# Fitting a minibinder to a fungal S9 peptidase domain

An exposed β-strand edge poses a double chemical problem. Its backbone needs hydrogen-bond partners in the right register, while the greasy side chains around it need covering by something of the right shape. Our target, a peptidase S9 prolyl oligopeptidase catalytic domain-containing protein from Fungi incertae sedis, offers such an edge, flanked by helices.

The target sequence, which may be one domain of the protein: MVKYGLSEGKPTEKGLKIDAQTVLAYIKQHPILKHTKLIAYGQSLGGSVAISLVSRNEEQFDALIIENTFLSVPLLVPHIFPALRHLVYLVHQTWKSYKTIKYVHHVPILFLSSLKDELVPPGHMAKLYNICQTSGVKVWRDFENGTHNDTCMQNGFFEAIAEFVRDNVWNLD

The starting 80-residue minibinder: MSFFKKLFKKLFKKKKFKKDISFLLFFRKLFKELEEVGGPDSSYIAFIGFFVDSNGNGILIFVNPDEIDKVLEELLKKSS

This is the structural model for those sequences.
């Protein structure tokens, strides 16, 4: 079954986190979905949501996949909006993935990074990889010619996810 | 336009698909690839996918590859 969840009105960090928690509760109460292996996947800001949800509900998840995710909004602002770099202290919705990823303790994680990302410097993903202390497997896959929004069109993208799931979620042994 | 709305538009500006349909096609291709790597029945796999539109809305759940095609057909009929 495919389900769409939308927050009402304008998105906030608190609102998106509540919506993510609501979707998780729905899955775990669903007569069929509750028996599945559950993987959180997020791209860009969606990666920040995925890390936050997994960090708070890790026993409910079998894996985490993040693509082109930033360390935090304040650390991203100087790159995207250089004229506003002195105003980052006004950002209230910070999405500090560099902190929340430390609370992912045991699930395997796949990091998908486009090396020509024009919006999120690739160093953000590299730092998230190094900060992450999961006892699970950390798998890194980069895409030499990938940009922020075309990573899924790069050779090997879906194969990398499928192999990660085969090796770390299905656990055929 | 709020700061976050401008940021969201920059982050998602270059996508080539309608957001709803492109996310379903993304997971359809993923489930087809999972079948090709020879694992167990993929009906026991669920993804909770986090995709945010330019307005900052959206959480998308994809489960059971057999039902994705039915939902795609319904959305494509309504969007054509």
């Amino acid at each position: 079954m495919v389900k769409y969840g939308l927050s009402e009105g304008k998105p906030t960090e608190k609102g998106l986190k509540i919506d993510a928690q609501t979707v998780l509760a729905y899955i775990k109460q669903h007569p069929i979905l509750k028996h599945t292996k559950l993987i959180a996947y997020g791209q860009s800001l969606g990666g920040s949501v995925a890390i936050s949800l997994v960090s708070r509900n890790e026993e409910q998840f079998d894996a985490l996949i993040i693509e082109n995710t930033f360390l935090s909004v304040p650390l991203l602002v100087p790159h995207i909006f250089p004229a506003l770099r002195h105003l980052v202290y006004l950002v209230h919705q910070t999405w500090k993935s560099y902190k929340t990823i430390k609370y992912v303790h045991h699930v395997p994680i796949l990091f998908l990074s486009s090396l020509k990302d024009e919006l999120v410097p690739p160093g953000h993903m590299a730092k998230l990889y190094n900060i992450c202390q999961t006892s699970g497997v950390k798998v890194w896959r980069d895409f030499e010619n990938g940009t922020h929004n075309d990573t899924c069109m790069q050779n090997g993208f879906f194969e990398a996810i499928a192999e990660f799931v085969r090796d770390n979620v299905w656990n055929l042994d | 336009m709020s700061f976050f709305k401008k940021l969201f538009k920059k982050l998602f500006k270059k996508k080539k698909f309608k957001k709803d349909i492109s996310f379903l096609l993304f997971f359809r291709k993923l489930f087809k690839e999972l079948e090709e790597v020879g694992g167990p029945d993929s009906s026991y796999i669920a993804f909770i996918g986090f995709f945010v539109d330019s307005n900052g809305n959206g959480i998308l759940i994809f489960v059971n590859p057999d039902e994705i095609d039915k939902v795609l057909e319904e959305l494509l009929k309504k969007s054509s």

Every structure and outcome here is computed, and none has been measured.

At the start, the binder's first strand pairs with target K37, I39 and Y41, and its second strand lies alongside. Helix 2 covers the target helix bearing F158 and A162, while helix 1 reaches toward target V73 and F81. A script picks the swaps, and each step is compared with the current lead, the best design so far. Swaps always refer to the binder.

## The binder's helices and first strand

Step 1 makes K16Q and K29L. Loop residue K16 rests on target M153, and K29, in helix 2, leans on target F158. The pair is predicted to be harmless but brings no gain, so the starting design remains the lead. Q16 loses its contact, while binder F8 and K9 pick up M153. L29 still meets F158, suggesting that the ring mainly needs some hydrocarbon, which either side chain supplies.

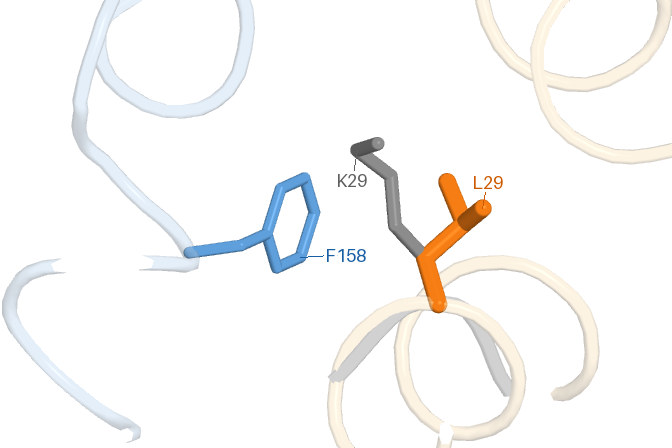
K29L beside target F158, with the old side chain in gray, the new one in orange and the target in blue. Only one of the repeated predictions is pictured each time, with dashes for its possible hydrogen bonds; the text counts only contacts that most of the models share.

Step 2 combines L11F, K15Y, A46V and I59K. In helix 1, L11 touches target L119 and H148 and makes a backbone hydrogen bond to N149, which binder K15 also contacts. A46, in the first strand, sits by target T36, and I59, in the second, by target D19. The variant ranks worse and is dropped. F11 turns toward target I80 and F81, losing its hydrogen bond, and Y15 moves to target E118. V46 keeps the strand pairing, while K59 has no regular partner. The lost contacts may matter, but no single swap can be blamed.

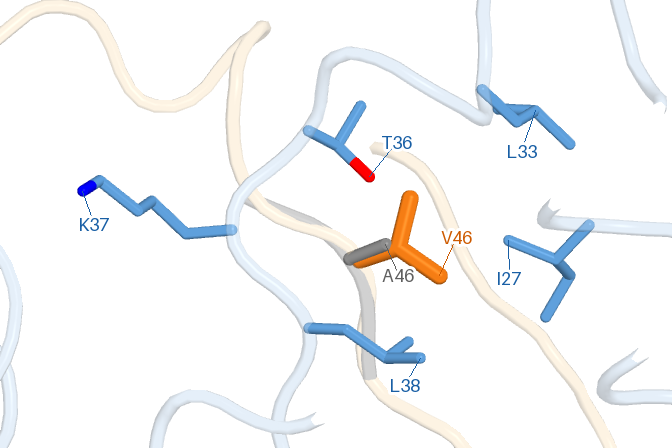
A46V among target I27, L33, T36, K37 and L38.

## The loop before the first strand

Step 3 tries P40I and Y44K. P40 has no lasting contact with the target, and Y44 pairs through its backbone with target K37. This design ranks better and becomes the lead, carrying both swaps forward. I40 now lies against target V165, R166 and W170, while K44 keeps the backbone bond and also reaches W170. The likely gain is better hydrophobic cover around the tryptophan, though the two swaps share the credit.

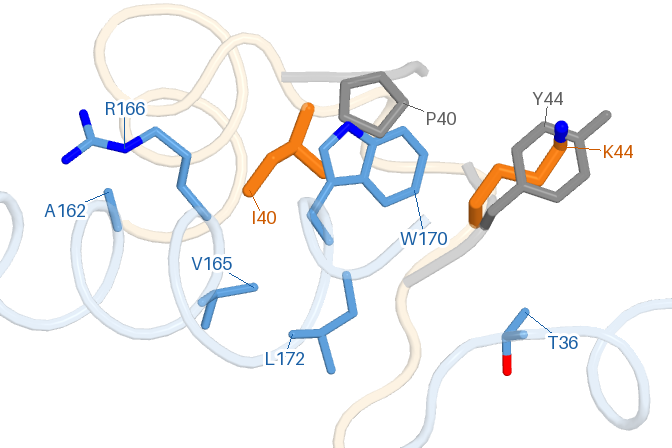
P40I and Y44K near target V165, R166 and W170.

Step 4 is K29R alone, at the helix 2 lysine on target F158. The ranking hardly moves, and the lead stays. Arginine makes the same contact, consistent with a tolerant position at the rim.

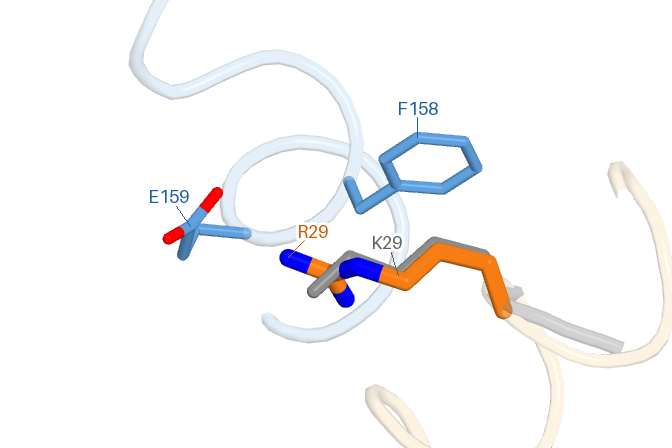
K29R next to target F158 and E159.

Step 5 brings F3H, D41S, A46S and N57S. In the current lead, F3 of helix 1 touches target Y26, loop residue D41 touches target W170, A46 sits by target T36, and N57 of the second strand is free. The set is predicted to be harmless, and the lead is unchanged. H3 lets go, S41 stays on W170, and S57 brushes target S7. S46 adds a hydrogen bond to T36, which may merely replace bonds both hydroxyls could make with water.

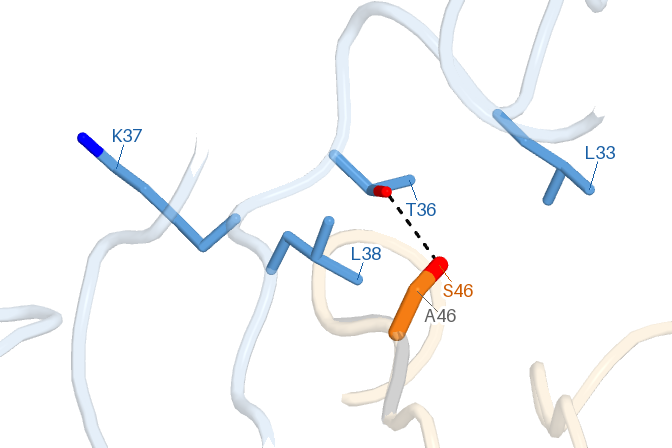
A46S with target L33, T36, K37 and L38.

## The two strands and their neighbors

Step 6 pairs D41E, at the loop contact with target W170, with F62A, at a second-strand residue that now has no consistent partner. The result ranks level with the lead and is set aside. E41 stays on W170, and A62 meets target I27, although binder F50 loses a backbone bond to target Q43. The large ring at 62 appears dispensable in this pose.

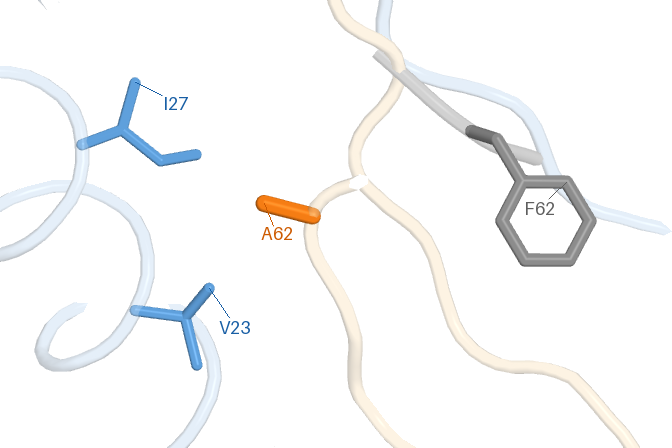
F62A near target V23 and I27, with the old binder laid onto the new pose.

Step 7 introduces K10Q, F26Y, F47A and V63A. K10 and V63 make no dependable contacts. F26, in helix 2, nests among target Y41, C152, F157 and F158, and first-strand F47 covers target I39. Together the swaps are predicted to be harmful, and none is kept. Q10 finds target I80 and F81, and A63 remains free. Y26 keeps its neighbors and adds a hydrogen bond to Y41, but A47 only grazes target L38 and I39. Uncovering I39 or putting a hydroxyl in a greasy pocket could each explain the loss.

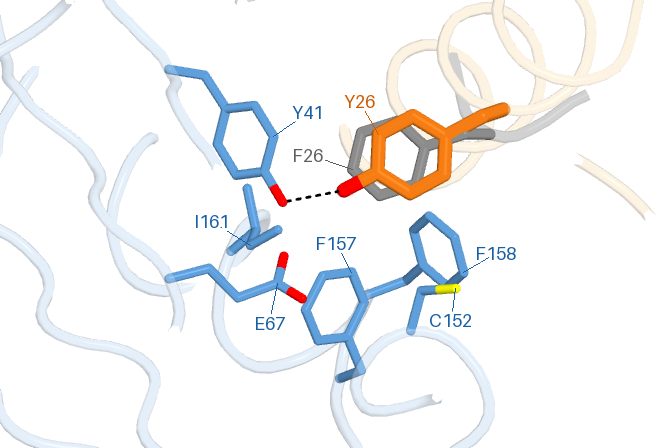
F26Y among target Y41, C152, F157, F158 and I161.

In step 8 the swaps are K10H, at an unengaged spot in helix 1, and I59M, where the isoleucine now rests on target Y4. They rank neither better nor worse, leaving the lead in place. H10 reaches target I80 and L119, while M59 just skims target G5. These peripheral contacts seem to count for little.

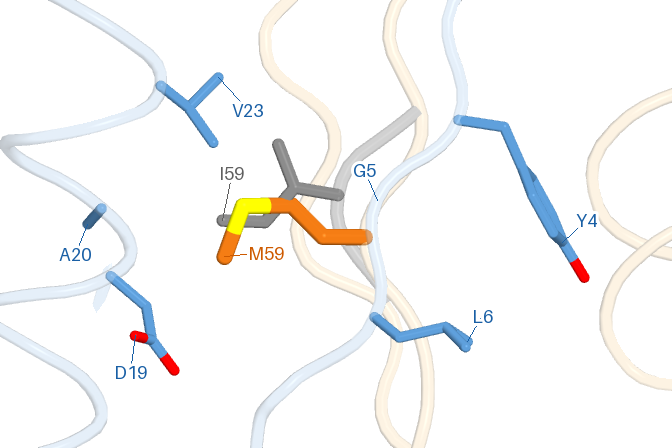
I59M near target Y4, G5, L6 and D19.

Step 9 applies K10S, K14S, I59K and I61G. Neither helix 1 lysine holds the target, while both second-strand isoleucines lie on target Y4. The combination is predicted to be harmless, and the lead stands. The serines make glancing contacts, K59 lies along target Y4 and L6, and G61 is only loosely near the target strand. Lysine's hydrocarbon stem may stand in for isoleucine. Its tolerance here also argues against I59K alone explaining step 2.

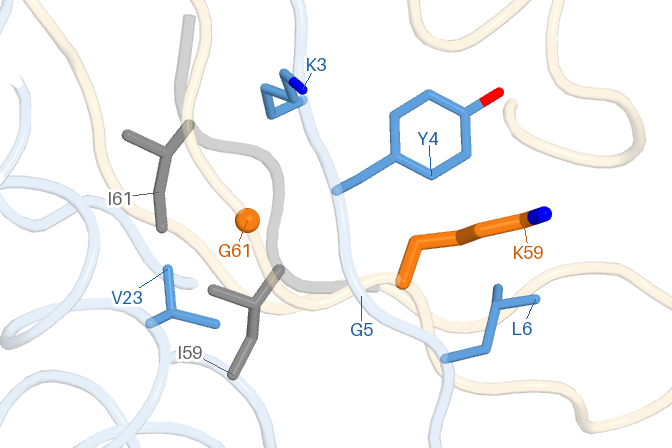
I59K and I61G along target K3, Y4, G5 and L6, with the old binder laid onto the new pose.

## Helix 2, its loop and the strand beside it

Step 10 tests G39A, at a loop glycine in faint contact with target W170. It ranks much like the lead and is not carried forward. A39 gains a backbone hydrogen bond to W170, so the loop seems to accept a methyl group without profiting from the extra bond.

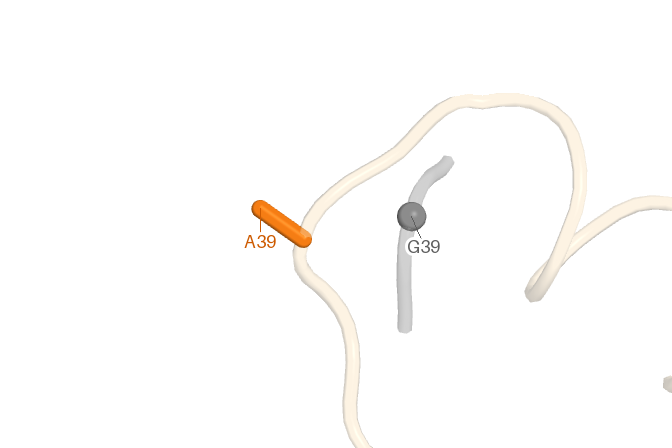
A close-up of G39A, with no target residue near enough to be drawn.

Step 11 makes F4L, L11A, L30N and V37L. In helix 1, F4 and L11 now only brush target Y26 and Y4, respectively. In helix 2, L30 sits against target F158 and I161, and V37 against target A162. The design ranks far worse and is discarded. The binder repositions, with L4 on target V73 and Q93 and A11 by target L119 and N149. N30 loses I161, L37 merely grazes target R166, and binder F26 leaves target Y41 and F157. A polar amide in helix 2's hydrophobic face is a plausible culprit, though it is never tested alone.

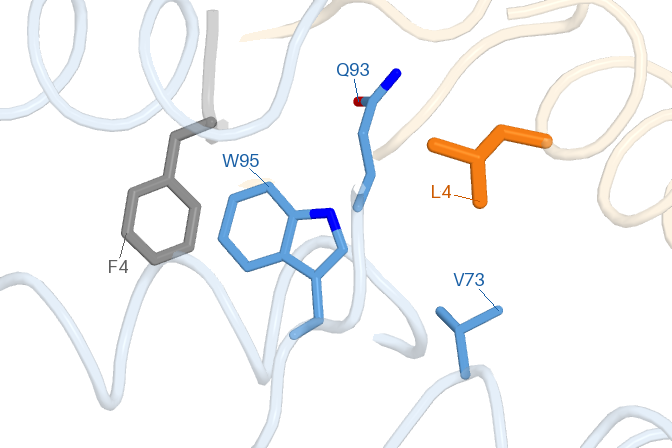
F4L near target V73, Q93 and W95, with the old binder laid onto the new pose.

Step 12 combines I45V, F47V, F50Y and E67Q. Along the first strand, I45 touches target K37 and W170, and F47 covers target I39. F50 fills a pocket of target A20, G46, V49, A50 and L53 while its backbone pairs with Y41 and Q43. Loop residue E67 is free. The predicted effect is neutral, so the lead holds. Both valines make lighter contact, and Q67 brushes target M1. Y50 shifts toward target L16 and L45 and loses its backbone bonds. The contacts do not explain why this costs so little.

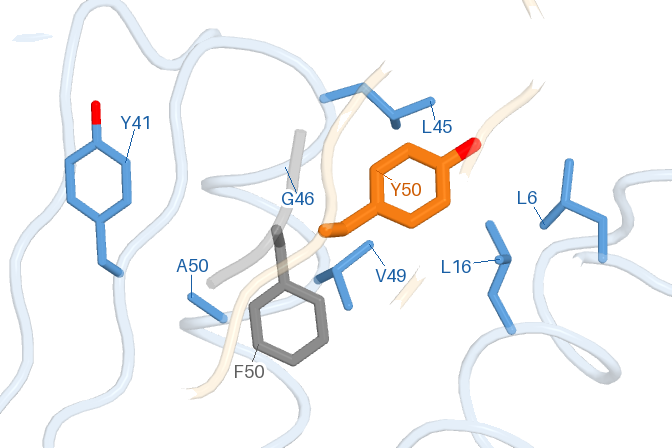
F50Y among target L16, Y41, L45, G46, V49 and A50.

Step 13 tries F3E, F26M, V37R and F50M. F3 touches target Y26, F26 occupies the pocket by target Y41 and F157, V37 meets target A162, and F50 fills the pocket by target V49. The set is predicted to be helpful, and all of it passes into the new lead. The binder settles differently, with E3 free and M26 keeping the phenylalanine's partners. R37 lies along target E159 and A162 and forms a salt bridge with E163. M50 reaches target A40 with its backbone pairing intact. A positive charge suits that acidic helix, and flexible methionines may fit the pockets more easily, but their contributions cannot be separated.

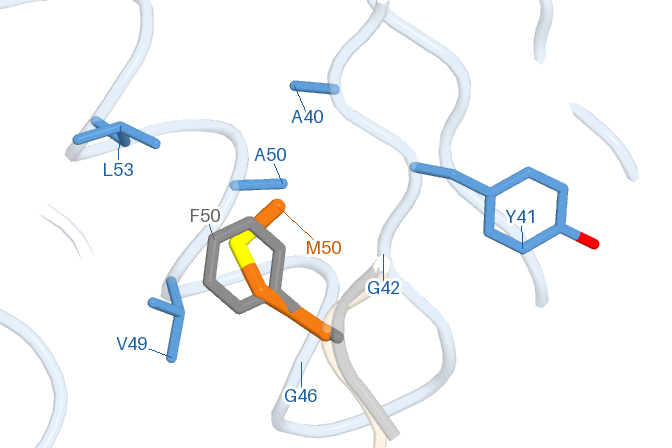
F50M among target A40, Y41, G46, V49, A50 and L53.

## The sheet and its contacts around target Q43

Step 14 is L60T, at a second-strand leucine lying on target D19 and A20. The ranking is essentially unchanged, and leucine stays. T60 touches target V23 and pairs through its backbone with G5. Threonine suits β-strands, which perhaps offsets its smaller hydrophobic surface.

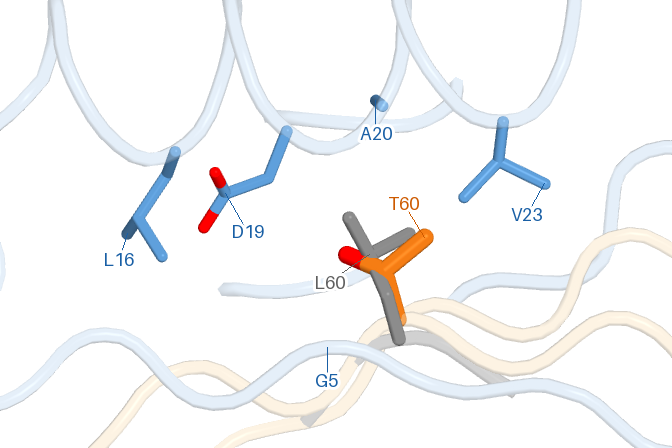
L60T near target G5, D19, A20 and V23.

Step 15 brings K19L, K29L, M50Q and F51Y. In helix 2, K19 grazes target N149 and K29 leans on target F158. M50 occupies its pocket, and F51 lies against target Y41 and Q43. This variant ranks worse, so the lead is retained. L19 finds target Y4, and L29 keeps F158. Q50 still touches target G46 and V49 but loses A40, A50 and the backbone bonds, while Y51 disengages. K29L was tolerated earlier, so suspicion falls mainly on the added polarity in the strand.

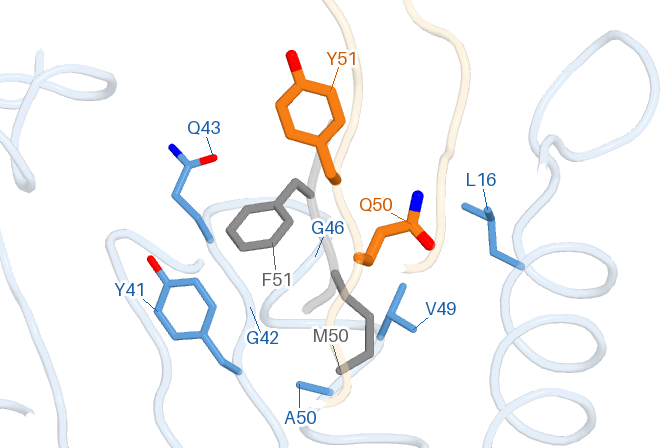
M50Q and F51Y near target Y41, Q43, G46 and V49.

Step 16 makes F23I, at a helix 2 residue in marginal contact with target Q43. The swap ranks better and joins the lead. I23 has no persistent target contact, so the interface offers no direct explanation. A smaller side chain might let helix 2 sit more comfortably against the binder's own sheet.

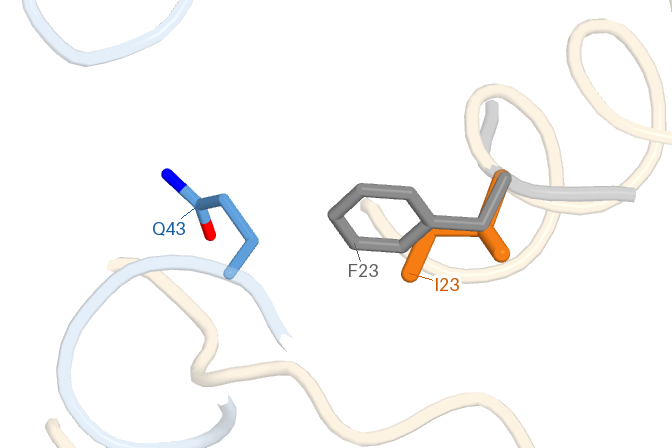
F23I beside target Q43.

Step 17 combines G39A, I40V, I48K and D66N. In the loops, G39 skims target W170, I40 covers target V165, R166 and W170, and D66 brushes target M1. First-strand I48 is enclosed by target V23, L24, I27, L38 and F61, with its backbone bonded to I39 and Y41. The swaps are predicted to be very harmful and are rejected. No reliable pose emerges, so there are no new contacts to read. G39A was harmless alone, and burying a charge at 48 is the likeliest cause, although the other swaps may contribute.

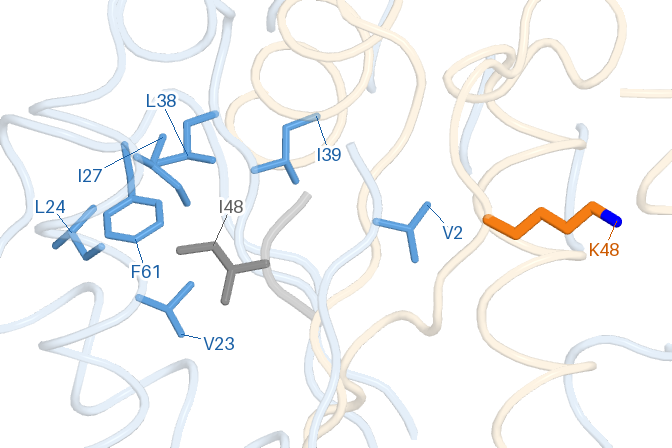
I48K among target V23, L24, I27, L38 and F61, with the variant laid onto the earlier design's pose.

## What this target wants

The best design is the lead from step 16, carrying F3E, F23I, F26M, V37R, P40I, Y44K and F50M. It ranks far better than the start, and its interface is predicted with confidence.

Its sequence: MSEFKKLFKKLFKKKKFKKDISILLMFRKLFKELEERGGIDSSKIAFIGMFVDSNGNGILIFVNPDEIDKVLEELLKKSS

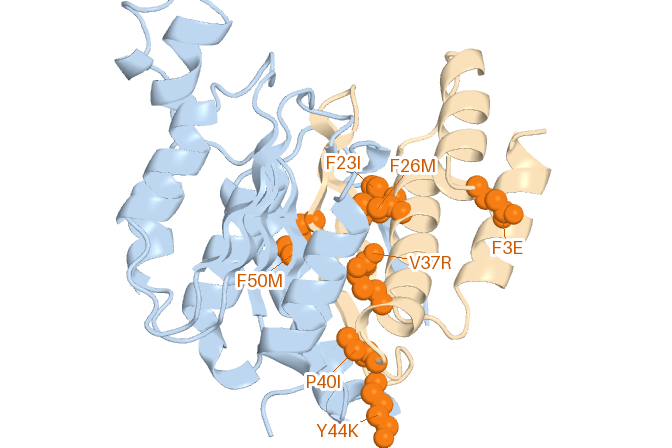
The final complex, with the target in pale blue, the binder in pale orange and side chains that differ from the start as orange spheres.

The predictions favor a first strand that pairs with target K37, I39, Y41 and Q43 and presents hydrophobic side chains, notably I48 and M50, with F47 and F51 alongside. The second strand pairs with target K3, G5 and S7 and appears more forgiving about its side chains.

On helix 2, they favor nonpolar M26 and L30 against the target's F157, F158 and I161 patch, with R37 reaching target E163. In the following loop, I40 and the stem of K44 cover target W170. Several winning swaps arrived together, so the evidence supports those combinations more firmly than any one member.

Binder positions 29 and 41 tolerate varied side chains, and an extra hydrogen bond need not improve the ranking. The changes to avoid, judging from the combinations that ranked worse, are a charge at 48, polar amides at 30 or 50, and possibly tyrosine at 26 or alanine at 47.